Mutating a nanobody against TusB

An arginine in a helix near the C-terminus stands out in the largely acidic site considered here. It belongs to the target, the sulfurtransferase complex subunit TusB from Marinobacter, and the binder is a nanobody. Every structure and binding effect described below is a computed prediction, with no measurement behind it.

Target sequence: MTSSAVNGKTLPTLHLLNKPPSHPRFRDCLGAVANEDSLLLMESAVIALPDATLALPANTRALRHDCLARGLDEDTQEDVELIDIRGMVELTDRFPRVVSW

Starting nanobody: EVQLVESGGGLVQPGGSLRLSCAASGFRFGFQALSWVRQAPGKGLEWIGRIFYSGSARYNPSLKSLVTISRDNSKNTLYLQMNSLRAEDTATYYCARLALRGILRGLSRGPGDYWGQGTTVTVSS

Folding the sequences together gives this model.
Amino acid sequence: MTSSAVNGKTLPTLHLLNKPPSHPRFRDCLGAVANEDSLLLMESAVIALPDATLALPANTRALRHDCLARGLDEDTQEDVELIDIRGMVELTDRFPRVVSW
Amino acid sequence: EVQLVESGGGLVQPGGSLRLSCAASGFRFGFQALSWVRQAPGKGLEWIGRIFYSGSARYNPSLKSLVTISRDNSKNTLYLQMNSLRAEDTATYYCARLALRGILRGLSRGPGDYWGQGTTVTVSS
């Protein structure tokens, strides 16, 4: 395991998650998100947003078009930043590591 | 070590305005969403809002018209602008790095949260 834990810390990571909450990878992803990481919900994953029982990280964002397709928007998800494709590209440019789930 | 230090509190008259500051250190400021939270005397914590690295902010709906959160990434500083202050806005105001998303979760200090010492705002004639 050649981790990037050069000093026992992982690189800041952007986690891309497109699995719904019922999928095992969803839980795996949430378990992997560290304090300096960010999470981007895409496709079916956005249905996690209205579920208050899910402990989503503070740095959670979601793709706007996936949210809108499912009846979610800034008015219904006032504590989450919704971003478009340009926002996604900008976000991926800011992280040294990007992981897809 | 994560440090958050609030300043700018004090006595203000009803209808007045005040800008609070939070100096942050010990973490990558540009990767973290940061929050303002307040606690009125004898009351529970109330989430005010959160700002993301992009400068996009999300607010408690009941406070949305009264406050503005901004950040200056070059100074590692978070701001809370408050306008049209009322006696009910008397509180200790905290800058916080919360581990979990805010408004959908009951507010209490939890594991992985980092809080400043708070700055007190008193709104009184």

Numbering is sequential along each chain. Each mutant is compared with the parent, the best design so far.

The mutation R28Q, in the binder's CDR1 loop, leaves the ranking about the same. The arginine rests against target P12, which the glutamine only grazes, while binder F52 picks up a contact with target R61. The positive charge at position 28 seems dispensable, and the starting design remains the parent.

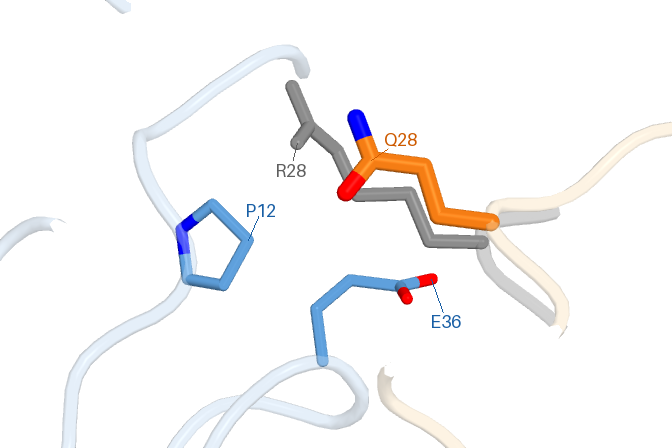
R28Q beside target P12 and E36, with the old side chain gray, the new one orange and target residues blue. Only one of the repeated predictions is pictured each time, with dashes for its possible hydrogen bonds; the discussion ignores those that don't recur across predictions.

Making F29D and A33P together in CDR1 gives a mutant that ranks far higher. F29 has no steady partner, whereas D29 hydrogen-bonds to target N59 and lies against target F95. P33 trades alanine's backbone hydrogen bond to N59 for packing against target A58 and N59. Elsewhere, binder R28 gains hydrogen bonds to target T10 and E36, though a few contacts around target Q77 to E81 disappear. Aspartate offers a polar partner and proline may stiffen the loop, but their shares cannot be separated. Both are carried forward.

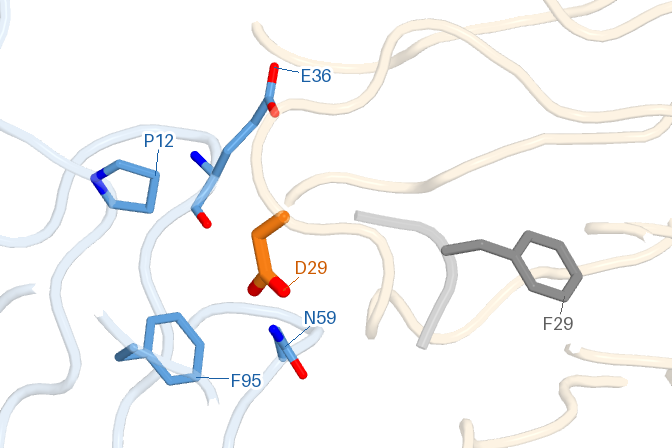
F29D near target N59 and F95, with the old binder laid onto the new pose.

With L98F and A99F in CDR3, the design is expected to be a weaker binder. Position 98 hardly reaches target A58 with either side chain. F99 keeps the backbone hydrogen bond to A58 and adds packing against target A34 and N35. The contacts do not explain the decline, although two rings may be hard for the loop to accommodate. Neither is kept.

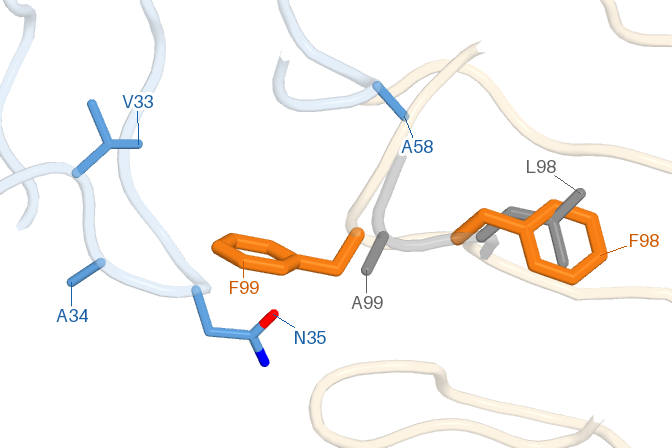
L98F and A99F with target A34, N35 and A58.

P33L in CDR1 combined with F52I in CDR2 is far inferior by the score. In the parent, P33 sits against target A58 and N59, and F52 against target V80 and E81. The mutant cannot be placed reliably on the target, so there are no new contacts to interpret. Losing proline's rigidity, phenylalanine's flat surface or both could be responsible. The parent stands.

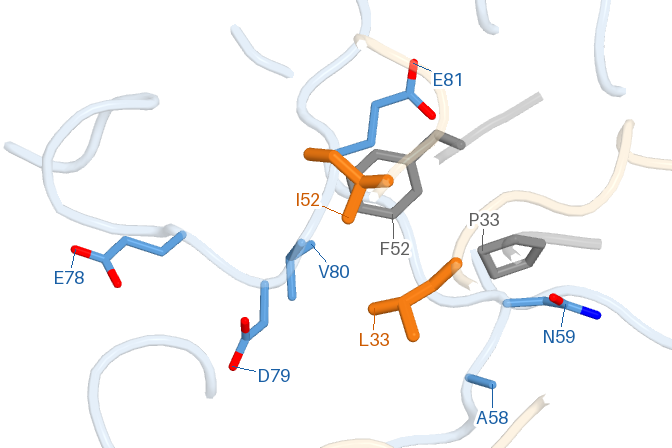
P33L and F52I with target A58, N59, V80 and E81.

Pairing F27S in CDR1 with L100D in CDR3 ranks far lower. The parent's F27 only brushes target E36, while L100 leans on target A55. No trustworthy pose emerges for the mutant. A carboxylate is plausibly a poor neighbor for alanine's methyl group, and F27 may support its own loop, but both ideas are inferences. The pair is dropped.

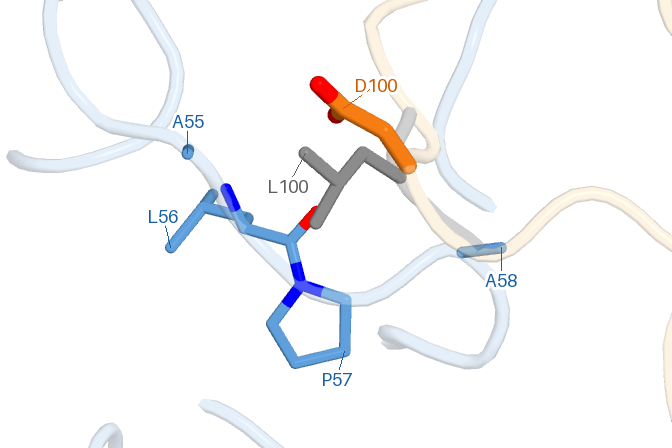
L100D beside target A55, L56, P57 and A58.

The CDR3 mutations R101K and Y114T yield a much weaker predicted binder. Arginine's branched tip can donate hydrogen bonds in several directions, and R101 bonds to the target backbone at L49 and D51. Lysine loses those bonds while keeping the backbone pairing with target L56. T114, meanwhile, gives up tyrosine's hydrogen bonds to target N35 and E36. Either loss could matter, and the parent is retained.

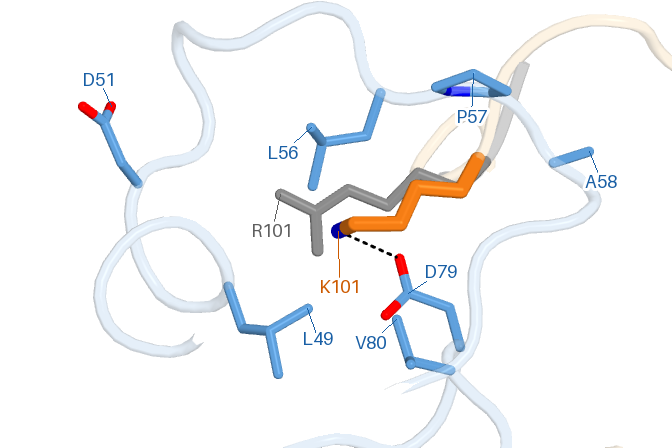
R101K among target L49, D51, L56 and D79.

On its own, Y114E ranks lower and is discarded. Glutamate finds no lasting contact where tyrosine bonds to target N35 and E36, and binder D29 also slips off target F95. This single mutation suggests that the tyrosine matters in its own right. Its reach is a likely reason, since neutral threonine and acidic glutamate are both shorter and both lose the bonds.

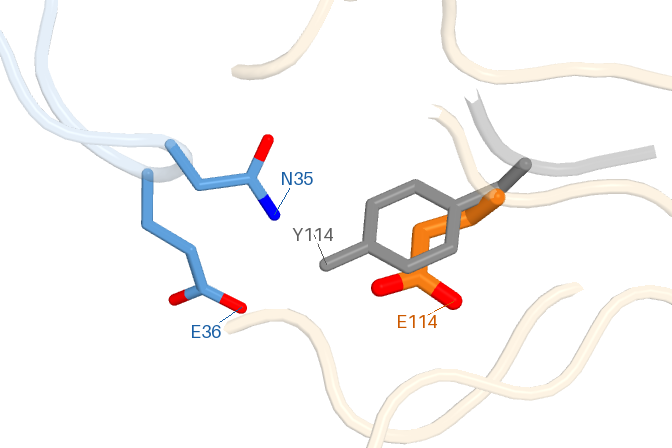
Y114E with target N35 and E36.

The mutant carrying R28V and P33L, both in CDR1, is much inferior by the score. Valine touches target P12 but lacks the hydrogen bonds of R28 to target T10 and E36, and L33 scarcely meets the target. The binder shifts, and its Y53 leaves target R94. P33L has now appeared in two large declines, which casts suspicion on it without isolating it. Neither mutation is adopted.

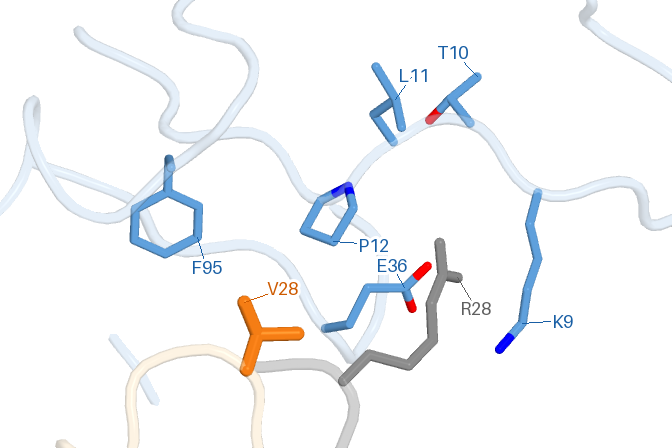
R28V near target K9, T10, P12 and E36.

R28L in CDR1 with Y53E in CDR2 is expected to be a stronger binder. Leucine removes a positive charge from beside target K9, packs against target P12 and E36, and preserves the backbone hydrogen bond to E36. Where Y53 simply rests on target R94, E53 forms salt bridges with target R61 and R94, despite lying near the target's acidic E81. Binder D29 also gains a salt bridge to R94. Better charge matching is a reasonable reading of both mutations, and the pair becomes the parent.

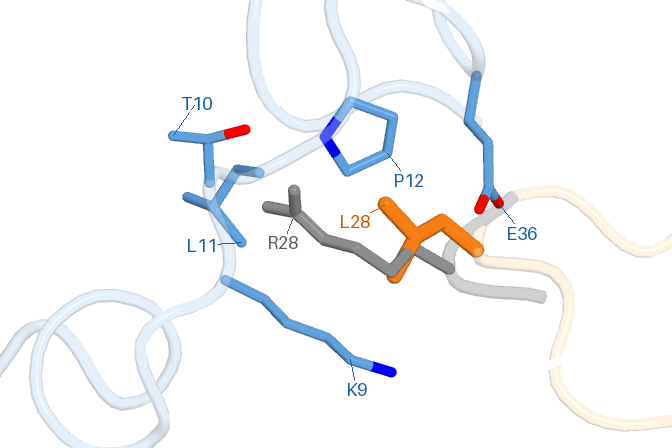
R28L near target K9, T10, P12 and E36.

Introducing D29Y in CDR1 and S54R in CDR2 lowers the ranking. Y29 moves to target P12, abandoning aspartate's salt bridge with target R94 and its packing against F95. R54 exchanges serine's hydrogen bonds to target E81 for a salt bridge with target E90, but brings a positive charge close to R94, and the pose moves. A new salt bridge apparently need not repay what is lost around it. The parent is unchanged.

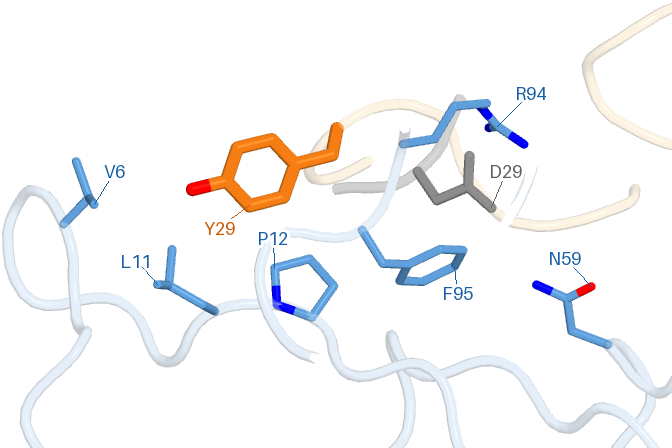
D29Y with target P12, N59, R94 and F95.

The single CDR1 mutation L28S is superior by the score. Serine retains the contact with target P12 and the backbone hydrogen bond to target E36, and its hydroxyl adds a further bond to E36. Next door, binder D29 gains a hydrogen bond to target N59 and a salt bridge with target R61. The benefit may come from the hydroxyl itself or from letting the loop settle differently. S28 is carried forward.

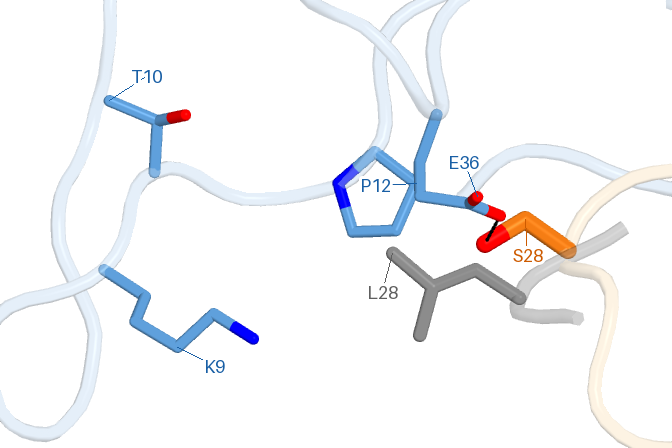
L28S beside target P12 and E36.

F27N together with P33S, again in CDR1, ranks far lower and is set aside. Both positions are at the margin of contact before and after, 27 near target E36 and 33 near target A58 and N59. Yet binder S28 loses its hydrogen bonds to E36, and binder F31 comes off target R94. One or both of the replaced residues probably shape the loop so that their neighbors can engage.

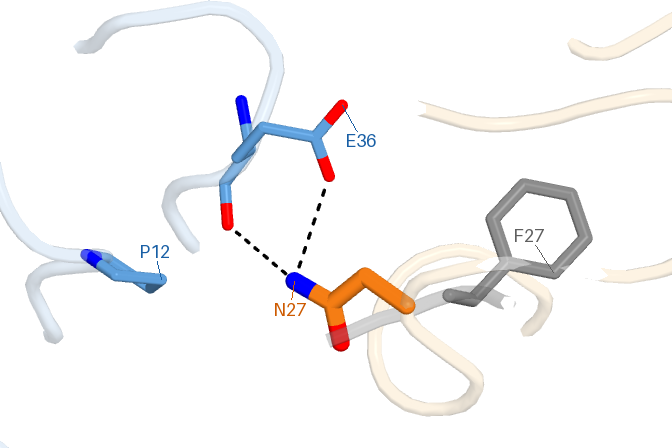
F27N with target P12 and E36.

A weaker binder is predicted when CDR2 takes R50N and R58F. Asparagine forfeits the salt bridge from R50 to target D79. Phenylalanine spreads along target E78 to E81 but cannot replace the hydrogen bond from R58 to the backbone of target E74. The binder also moves, loosening several CDR1 contacts. This acidic stretch seems better served by positive, hydrogen-bonding side chains, and both arginines stay.

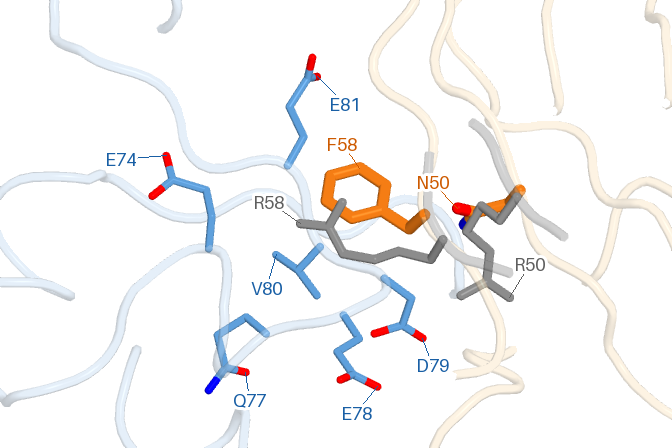
R50N and R58F with target E74, E78, D79, V80 and E81.

G30N in CDR1 proves far inferior by the score. Neither residue holds a contact with the target, but the pose changes and binder S28 loses its hold on target P12 and E36, even as binder F31 and Q32 find new partners. Glycine permits backbone angles and tight spaces that other residues tolerate less well, so the loop may depend on it. G30 is retained.

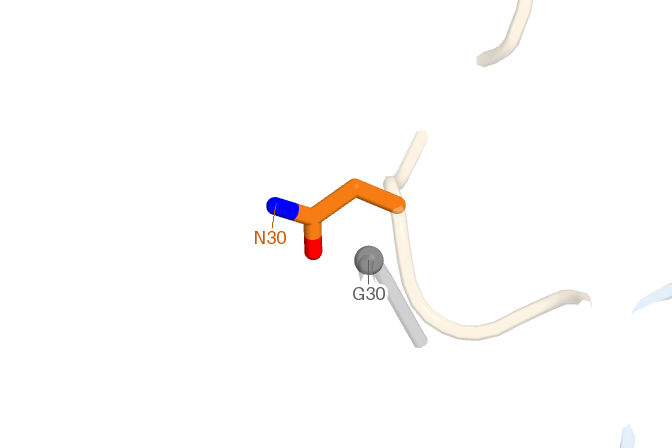
G30N, with no target residue close enough to be drawn.

The CDR3 mutation L100I ranks about level with the parent. Both side chains lie against target A55, and no other contact changes. The spot appears to accept either shape of aliphatic side chain. With nothing gained, leucine stays.

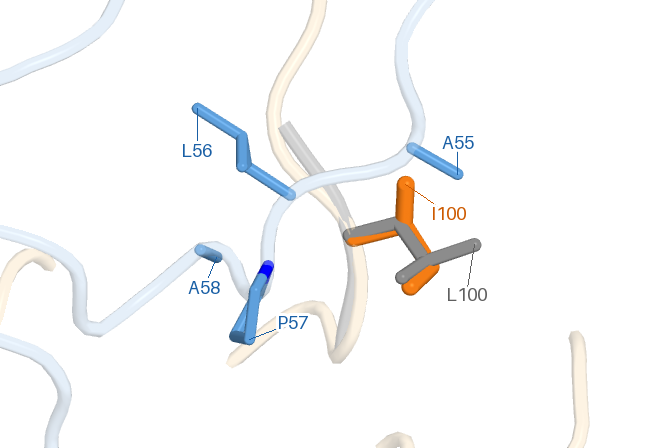
L100I beside target A55, L56, P57 and A58.

Combining S28Q in CDR1 with L98P in CDR3 ranks higher, and both are kept. Glutamine loses serine's side-chain bond to target E36 but keeps the backbone one, packs against target P12, E36 and F95, and hydrogen-bonds to the backbone of target R94. P98, like leucine, only skims target A58, though it may stiffen CDR3, where Y114 gains packing against target N35. Neither mutation can be credited alone. Glutamine at 28 makes little contact in the starting design, so what it does seems to depend on the surrounding sequence.

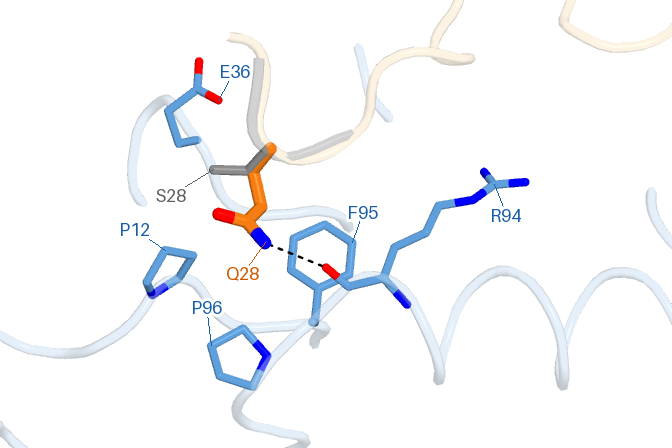
S28Q among target P12, E36, R94 and F95.

This last mutant is the best design overall. It differs from the start by R28Q, F29D, A33P, Y53E and L98P, ranks far higher, and has a confidently predicted interface.

Final nanobody: EVQLVESGGGLVQPGGSLRLSCAASGFQDGFQPLSWVRQAPGKGLEWIGRIFESGSARYNPSLKSLVTISRDNSKNTLYLQMNSLRAEDTATYYCARPALRGILRGLSRGPGDYWGQGTTVTVSS

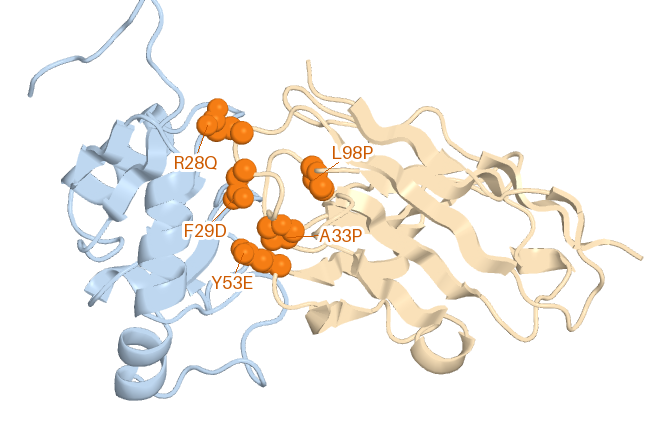
The whole final complex, with the target pale blue, the binder pale orange and side chains that differ from the start as orange spheres.

The predictions favor a binder that matches this target's charges patch by patch. Acidic side chains at binder positions 29 and 53 meet target R61 and R94, while binder R50 and R58 face the acidic stretch from target E74 to E81, supported by an aromatic ring at 52 and a small hydroxyl at 54. Position 28 does best with a neutral hydrogen-bonding side chain beside target P12 and E36. In CDR3, the favored pattern is backbone pairing at 99 and 101, an aliphatic residue at 100, arginine at 101 to bond with the target backbone, and tyrosine at 114 to reach target N35 and E36.

The predictions also favor keeping G30 and, less certainly, F27 and P33, however little they touch the target. They argue against paired aromatic rings at 98 and 99, shorter side chains at 114, and giving up established salt bridges or hydrogen bonds for extra packing.